The target was a metallophosphoesterase family protein from the PVC group.

Target sequence: MDQRYAILADVHANLEALNAVLDDARAEGVTDFVCLGDVVGYNANPRECIDIIRGLGAVTVRGNHDHYCSHDEYLDDFQPLAANVISWTRRQINEENVDWLKSLPLSRIMHACGMTVVHSTLDMPDRWGYVFDLLDAEAHFTYQTTPICFHGHTHVPLLFEKQSQIIRSDANTHVKVLFGTKYFINVGSVGQPRDGDPRSSYVIYTPKRKDLEFRRVAYDVEAAAAKVVGAGLPERLAERLRRGR

Starting minibinder sequence: RKIPLDIDDVVEEIFRERSKQAIAAIEDGSPASRELAEMLLERIETLLSFIDGKNAPYYKEIIELIKKYLR

Predicted structure:
């Protein structure tokens, strides 16, 4: 049976979204899981999402929310929304959760599949660099040594490909990986989509077939949003779930 | 000097910085500075896809102002 990887990112403590993605992945014959980090942050189920990702045996890397929820940083240095979200999440998670988040590497090379995984970028993995355009992608490609690198962080699914000196972006839903080309793939967000579509985003990659498939999965957005409000988290975060923005 | 963790805050900061740089390049007026301003404008326009829709009119007004100066 061919390996089929479900590549998840930016789960953000959204239990309803995570469960819907897992149901979709199982129905699609997924055999293996990768989590590109931000398991926690923003939403109301950080402990449950940590437990689920650990229970999958997923190859997991650390996102910025995972980092700041598991390290002693003064919150008064953060913008108000970030400080609120980090503070609330720190109060919800236990010592075992914190230890696991601390243990996550910033990046990982999966040599057998010819792929690298990172939350943000390989040029600045510990600085949580964002990739918005071709110039940002160019900086990243300097450090990418495998044909494929998966990332998240922006919550917007997008693909950059580099062939020779030419870098292009693409929003296709189904992509064949070509010989001699490097790919830098944002899988979007499971728990907090930001591209205007409230459905969870993730990728299925089949290495033997060199096939990338971007997926969108409906989930019970109102249930997740109600938990955010019920937890006393800012109502703006519930509205993000409804809008996908 | 607050640390921006949320993408909305990061995008706003980058937009502001690039807009200031574009305006400074326009004020310089050299051909090289005009090319820089045009490149910065393209990078600013790309950021619109990452901006919350309720703020988009404000950012679009700033972009149109920069375009007007580049004419």
């Amino acid at each position: 049976m061919d390996q089929r990887y479900a590549i998840l990112a930016d789960v953000h403590a959204n239990l309803e979204a995570l469960n819907a993605v897992l149901d979709d992945a199982r129905a699609e014959g997924v055999t293996d899981f990768v989590c590109l980090g931000d398991v926690v942050g923003y939403n109301a189920n950080p402990r449950e999402c940590i437990d689920i990702i650990r229970g999958l045996g997923a190859v997991t890397v650390r996102g910025n929310h995972d980092h700041y929820c598991s390290h002693d940083e003064y919150l008064d240095d953060f913008q108000p929304l970030a400080a609120n979200v980090i503070s609330w999440t720190r109060r919800q998670i236990n010592e075992e959760n914190v230890d696991w988040l601390k243990s996550l590497p910033l990046s990982r090379i999966m040599h057998a599949c010819g792929m690298t995984v990172v939350h943000s970028t390989l040029d600045m993995p510990d600085r949580w660099g964002y990739v918005f355009d071709l110039l940002d992608a160019e900086a990243h490609f300097t450090y990418q040594t495998t044909p494929i690198c998966f990332h998240g962080h922006t919550h917007v699914p997008l693909l950059f490909e580099k062939q020779s000196q030419i870098i292009r972006s693409d929003a296709n839903t189904h992509v064949k990986v070509l010989f001699g080309t490097k790919y830098f793939i944002n899988v979007g967000s499971v728990g907090q989509p930001r591209d205007g579509d409230p459905r969870s985003s993730y990728v299925i990659y089949t290495p033997k077939r060199k096939d990338l498939e971007f997926r969108r999965v409906a989930y019970d957005v109102e249930a997740a949003a109600a938990k955010v409000v019920g937890a006393g988290l800012p109502e703006r975060l519930a509205e993000r779930l409804r809008r996908g923005r | 000097r607050k640390i921006p963790l949320d993408i909305d805050d990061v995008v706003e900061e980058i937009f502001r910085e690039r807009s200031k740089q574009a305006i400074a390049a326009i004020e310089d007026g050299s051909p090289a500075s005009r090319e820089l301003a045009e490149m910065l404008l393209e990078r600013i326009e790309t950021l619109l896809s990452f901006i919350d829709g309720k703020n988009a009119p404000y950012y679009k007004e700033i972009i149109e102002l920069i375009k007007k100066y580049l004419r």

All structures and binding effects described here were computed rather than measured.

The first mutant of the binder, L5Y+R18A+L47I+F50M, ranked far worse than the starting design and could not be placed reliably on the target. In the starting design, binder L5 reached from the N-terminal loop into a pocket lined by target N64, H65, Y68, F78, A82 and I86. On the binder's helices, R18 formed a salt bridge with target D133, while L47 and F50 lay against target F132. Tyrosine may have been too bulky for the pocket, but any of the substitutions could have contributed.

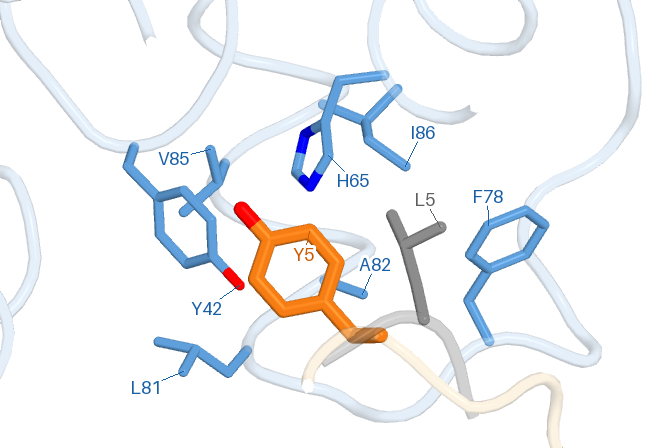
Binder L5Y near target H65, F78, A82 and I86, with the old side chain gray, the new one orange and target residues blue. In every panel, a dashed line is a polar contact in that particular model; only those that persist from model to model count as bonds in the text.

D8E+S49Q+F50Y was predicted to bind worse than the starting design, which remained the incumbent. Binder D8, in helix 1, had paired with target R194, R236 and R240; the longer glutamate lost R194. At binder position 50, in helix 2, tyrosine still met target F132 and V156, reached R194 and hydrogen-bonded to the T154 backbone. Binder position 49 only grazed target R245 either way. The new hydrogen bond apparently did not offset the other changes.

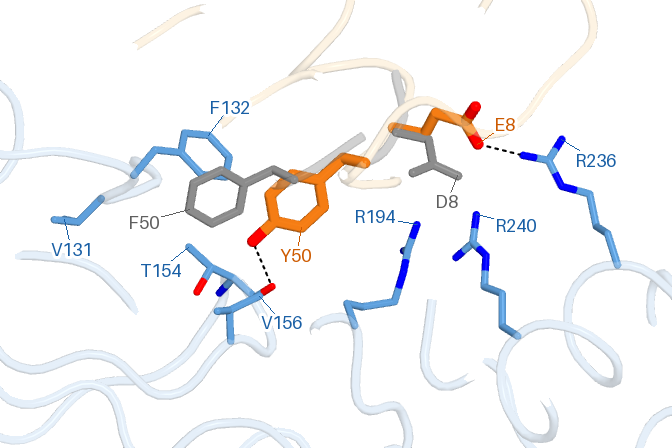
Binder F50Y and D8E with target F132, T154, V156, R194, R236 and R240.

With L5T+D9S+G53L, the modelled interaction got weaker. The small, polar threonine retained only target F78 and A82 from the leucine pocket, and serine at binder position 9 all but let go of target Q79. Nearby, binder K2 and D6 lost their hydrogen bonds to target D76 and Y42. Although binder L53 now rested against target R245, an underfilled pocket may have loosened the whole N-terminal loop.

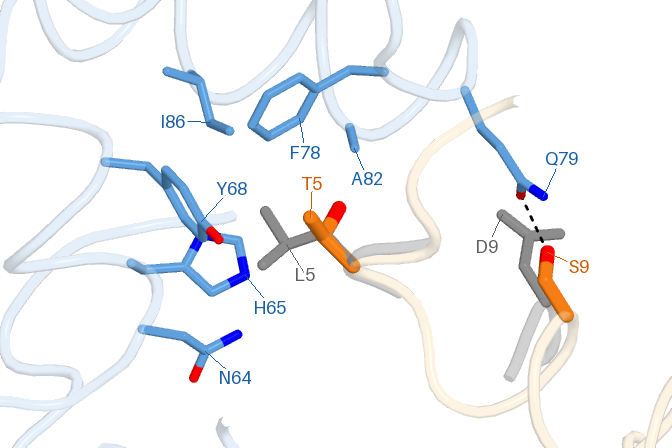
Binder L5T and D9S with target N64, H65, Y68, F78, Q79, A82 and I86.

D6T alone was computed to be highly unfavorable, leaving no dependable binding mode. Binder D6, just before helix 1, had hydrogen-bonded to target Y42, touched L81 and formed salt bridges with R236 and R240. Threonine cannot supply that negative charge, so a well-placed carboxylate was probably central to this site.

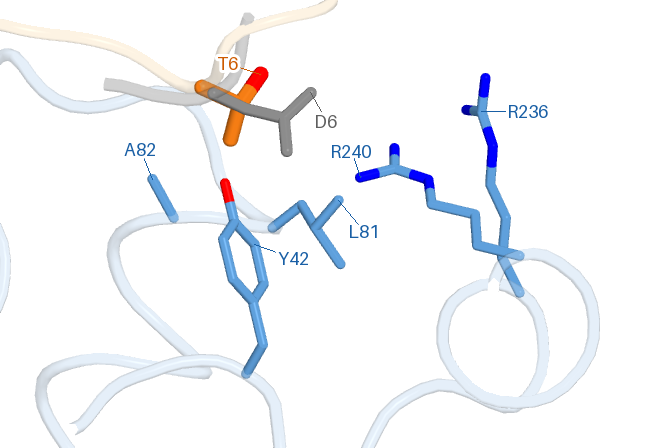
Binder D6T with target Y42, L81, R236 and R240.

I7M+D9S+T46R was predicted to diminish binding sharply, and its position on the target was uncertain. Binder I7 had nestled among target Y130, F132 and T154, with binder D9 beside target Q79 and binder T46 against target D133. Arginine might have been expected to suit that aspartate, but any benefit was hidden, perhaps because the long methionine fitted poorly at position 7.

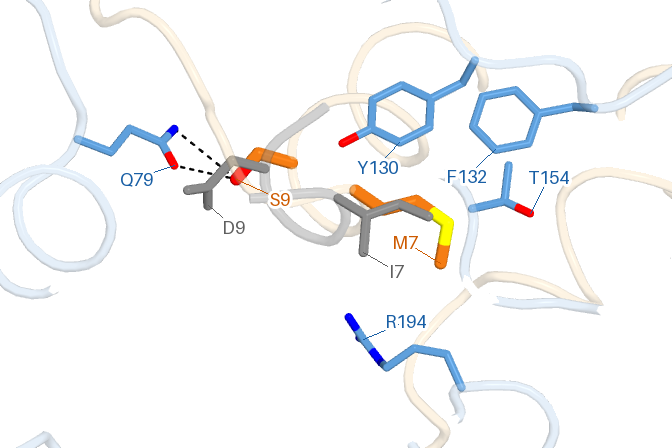
Binder I7M and D9S with target Q79, Y130, F132 and T154.

R1K+P4V+L5Y+D6E also ranked far worse, with no well-defined complex. Binder R1 and P4 had only brushed target D77 and Q79, so the likelier causes were the larger side chain in the leucine pocket and the lengthened acid at position 6.

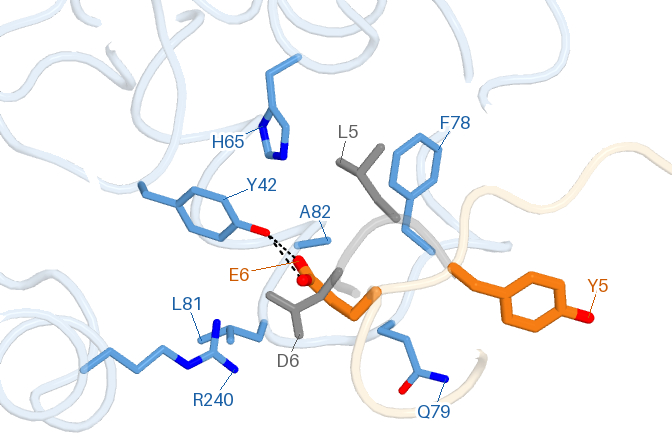
Binder L5Y and D6E with target Y42, H65, F78, L81, A82 and R240.

For I3Y+L5K+V11M+S49L, predicted binding was much weaker and the docking unreliable. Binder I3 had lain against target D77 and F78 while making backbone hydrogen bonds to D77 and Q79, and binder V11 had touched target F132. Placing a charged lysine in the largely nonpolar pocket at position 5 was a plausible liability, though it was not tested alone.

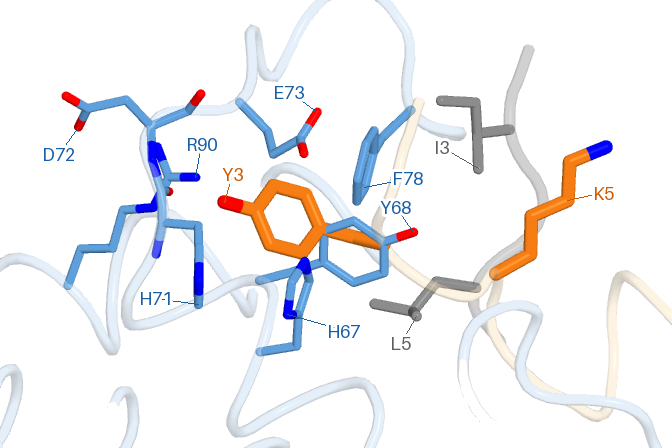
Binder L5K and I3Y, laid onto the earlier design's pose, with target H67, Y68, E73 and F78.

Y58E ranked better and became the incumbent. Neither tyrosine nor glutamate at this site in binder helix 3 made lasting contact with the target, but binder D52 newly settled against target R245. The effect was presumably indirect, through the binder's conformation or charge.

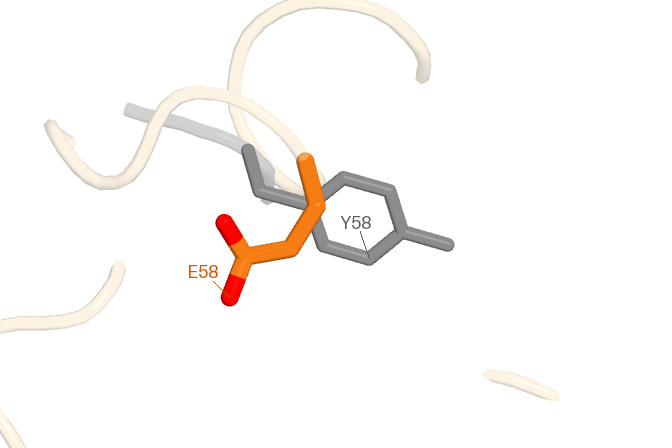
Binder Y58E, with no target residue close enough to be drawn.

I3Y+I7W+I51E+D52W was predicted to bind far worse than the new incumbent and had no trustworthy placement. It put large aromatic rings at binder positions 3 and 7, where isoleucines had fitted against target F78 and F132, respectively. It also replaced binder D52, beside target R245, and binder I51, at the fringe of target R194. Crowding was a possible cause.

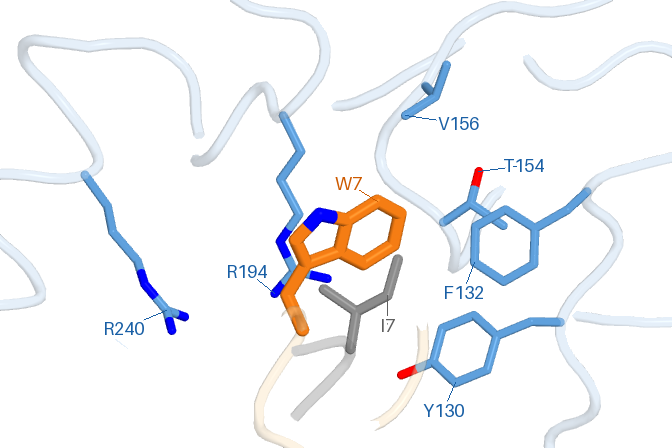
Binder I7W with target Y130, F132, T154, V156 and R194.

Y69A was computed to be unfavorable. This position near the end of binder helix 3 had no persistent target contact before or after, so the interface did not explain the result. The tyrosine may have supported the binder's own fold.

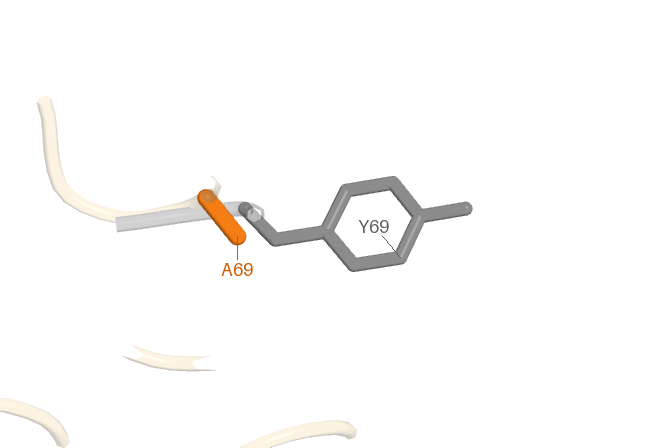
Binder Y69A, with no target residue near enough to be shown.

The modelled interaction got much weaker with I3V+L5Q+L47M+F50Y, for which no clear binding mode emerged. The mutant shortened binder I3 beside target F78, put a polar amide in the leucine pocket, and altered binder L47 and F50 over target F132. Lost nonpolar packing in the N-terminal loop was a reasonable but unisolated explanation.

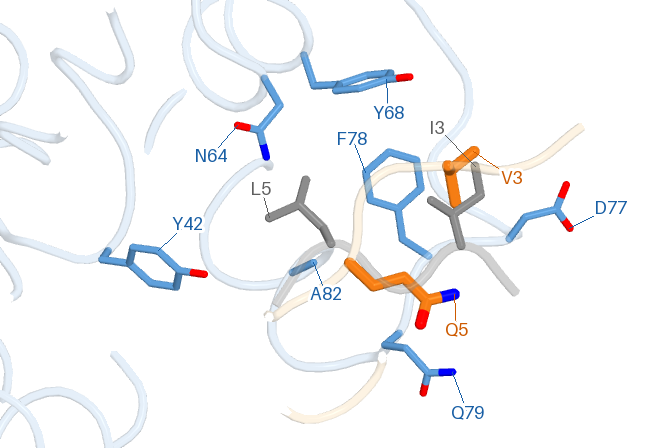
Binder L5Q and I3V with target N64, Y68, D77, F78, Q79 and A82.

K2F+I3T+I7V+D8Q ranked far below the incumbent and could not be docked with confidence. Binder K2 had hydrogen-bonded to the backbone of target D76, and binder D8 had paired with target R194 and R240. Phenylalanine and glutamine removed both charges, while binder positions 3 and 7 lost nonpolar bulk. The individual costs could not be separated.

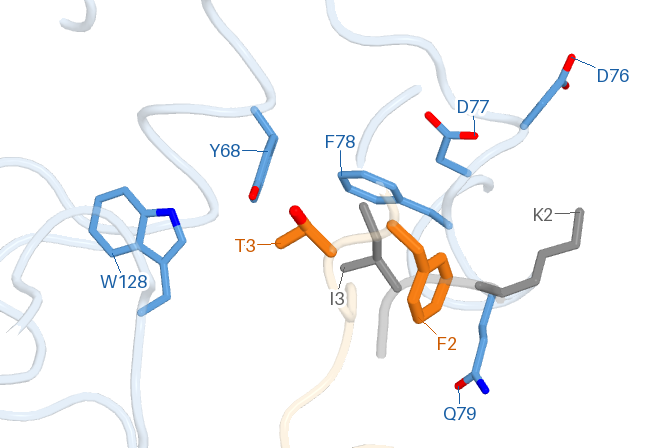
Binder K2F and I3T, laid onto the earlier design's pose, with target D76, D77, F78 and Q79.

I7V+L47M+N55D+K68R was predicted to boost binding and was carried forward. Valine at binder position 7 kept target Y130 and F132 but gave up T154, and methionine at 47 covered F132 as leucine had. Binder positions 55 and 68 made no sustained target contact. Binder L5 lost its backbone hydrogen bond to target Y130, and binder I14 left target F132, so the contacts did not account for the gain. I7V and L47M, each previously part of a losing mutant, were evidently tolerated here.

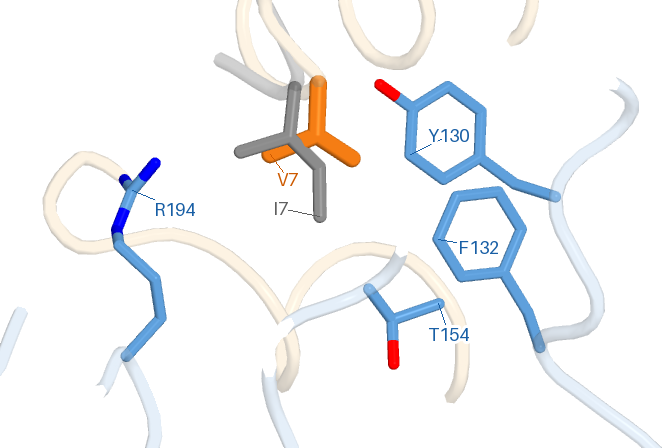
Binder I7V with target Y130, F132, T154 and R194.

S49N+I51A+L65K ranked better still and became the incumbent. Binder S49 and I51 gave up marginal contacts with target R245 and, for I51, R194, while binder position 65 stayed clear of the target. Binder D6 gained a salt bridge with target R194, and binder D52 no longer rested on target R245. Trimming I51 may have freed R194 to meet the aspartate, although no mutant isolated that change.

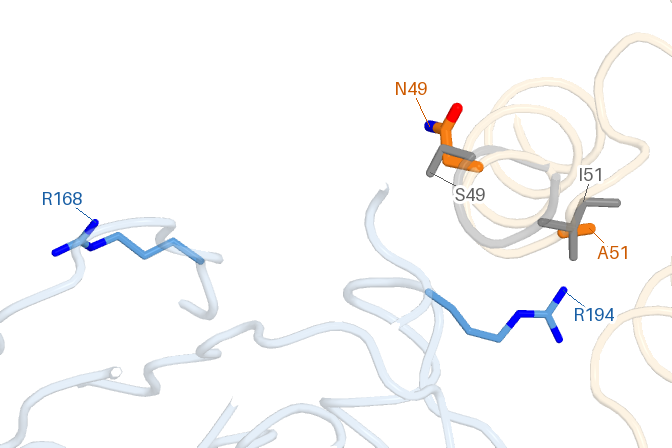
Binder I51A and S49N with target R168 and R194.

R18K was predicted to diminish binding greatly, despite preserving the charge. Binder R18, in helix 1, no longer held a steady target contact in the incumbent, and lysine made none either. Binder T46 lost its contact with target D133, which seemed too little to explain so large an effect.

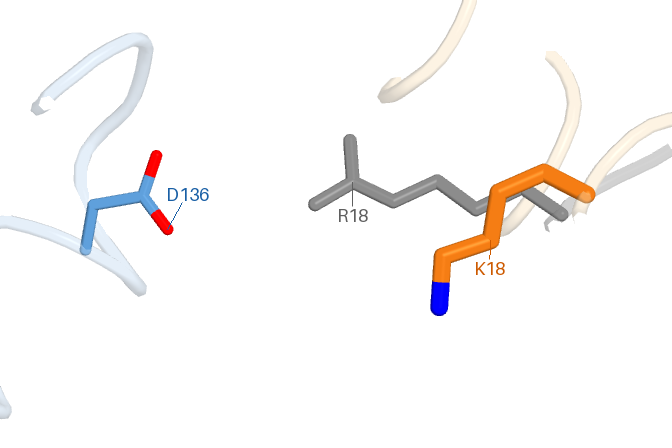
Binder R18K with target D136.

K2R+I3L+F50L was computed to be strongly unfavorable, and the complex was poorly defined. Binder K2 had engaged target D76, F78 and Q79; binder I3 had fitted against target Y68, D77 and F78; and binder F50 had spanned target F132, T154 and V156. Charge and nonpolar character were preserved, suggesting that shape mattered at one or more of these sites.

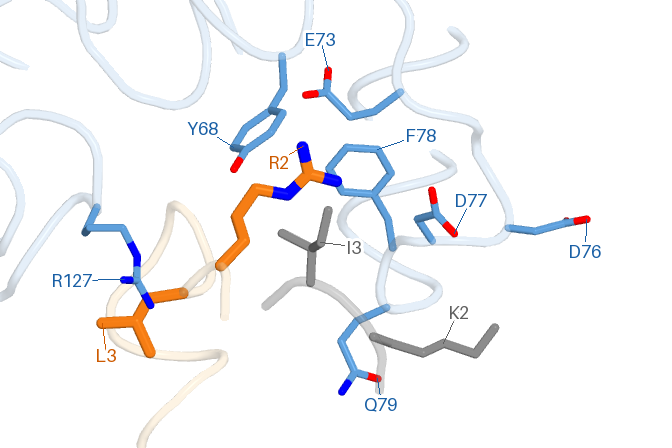
Binder I3L and K2R, laid onto the earlier design's pose, with target Y68, D76, D77, F78 and Q79.

D6E+V7G+R43S ranked far worse. Glutamate at binder position 6 lost the hydrogen bond to target Y42 and the salt bridges to R194 and R240, suggesting that charge without the right reach was insufficient. Glycine at 7 exchanged packing on target Y130 and F132 for a backbone hydrogen bond to Y130. Binder R43, in helix 2, had paired with target D133 and D136 and touched L135; serine reached only D133. New contacts elsewhere, including a salt bridge from binder R18 to target D133, did not compensate.

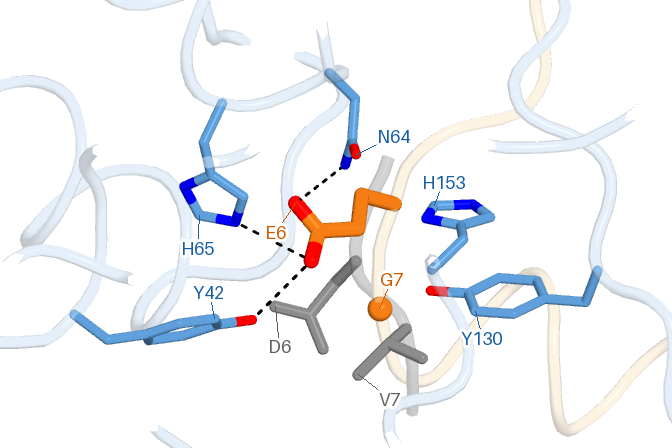
Binder D6E and V7G, with the old binder laid onto the new pose, near target Y42, N64, H65 and Y130.

With L5V+D9Q+R43Y+F50I, the modelled interaction became far weaker and no credible placement was found. Smaller side chains replaced binder L5 in its pocket and binder F50 over target F132. Tyrosine at 43 removed the charge facing target D133 and D136, and glutamine replaced binder D9 beside target Q79. Several of these losses may have acted together.

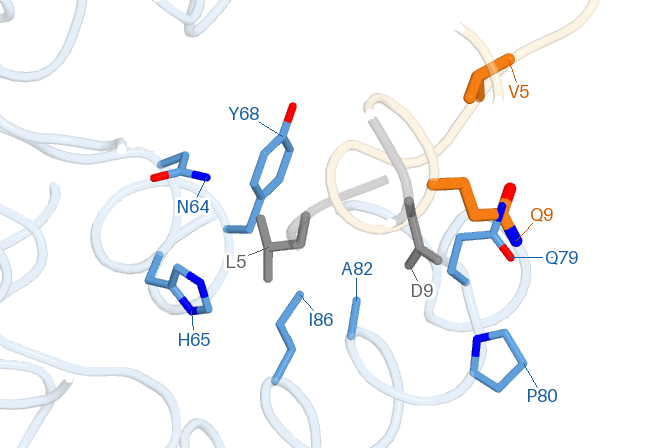
Binder L5V and D9Q, laid onto the earlier design's pose, with target N64, H65, Y68, Q79, A82 and I86.

The best design overall carried I7V+L47M+S49N+I51A+N55D+Y58E+L65K+K68R. It ranked far better than the starting design, and its interface was predicted with confidence.

Final sequence: RKIPLDVDDVVEEIFRERSKQAIAAIEDGSPASRELAEMLLERIETMLNFADGKDAPEYKEIIEKIKRYLR

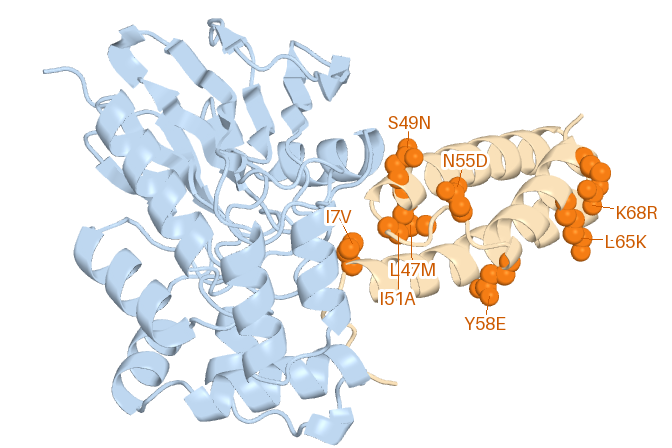
The whole final complex, with the target pale blue, the binder pale orange and side chains that differ from the start as orange spheres.

Against this target, the predictions favored an N-terminal loop with K2 and I3 along target residues 76–79 and a leucine at 5 in the pocket formed by target N64, H65, Y68, A82 and I86. They favored aspartates at binder positions 6 and 8 facing target R194 and R240, and arginine at 43 facing target D133 and D136. Around target Y130 and F132, they favored a nonpolar surface made of valine or isoleucine at binder position 7, valines at 10 and 11, methionine or leucine at 47 and phenylalanine at 50.

The changes to avoid were resizing or adding polarity at binder position 5, neutralizing or lengthening either aspartate, placing a large residue or glycine at 7, and replacing F50. Most of this evidence came from combined substitutions; only D6T, R18K and Y69A were shown to be unfavorable on their own, and the latter two argued for keeping R18 and Y69 even without steady target contacts. The predicted gains came from mutants that left the main anchors in place, with modest changes around target F132 or substitutions at and beyond the rim of the interface.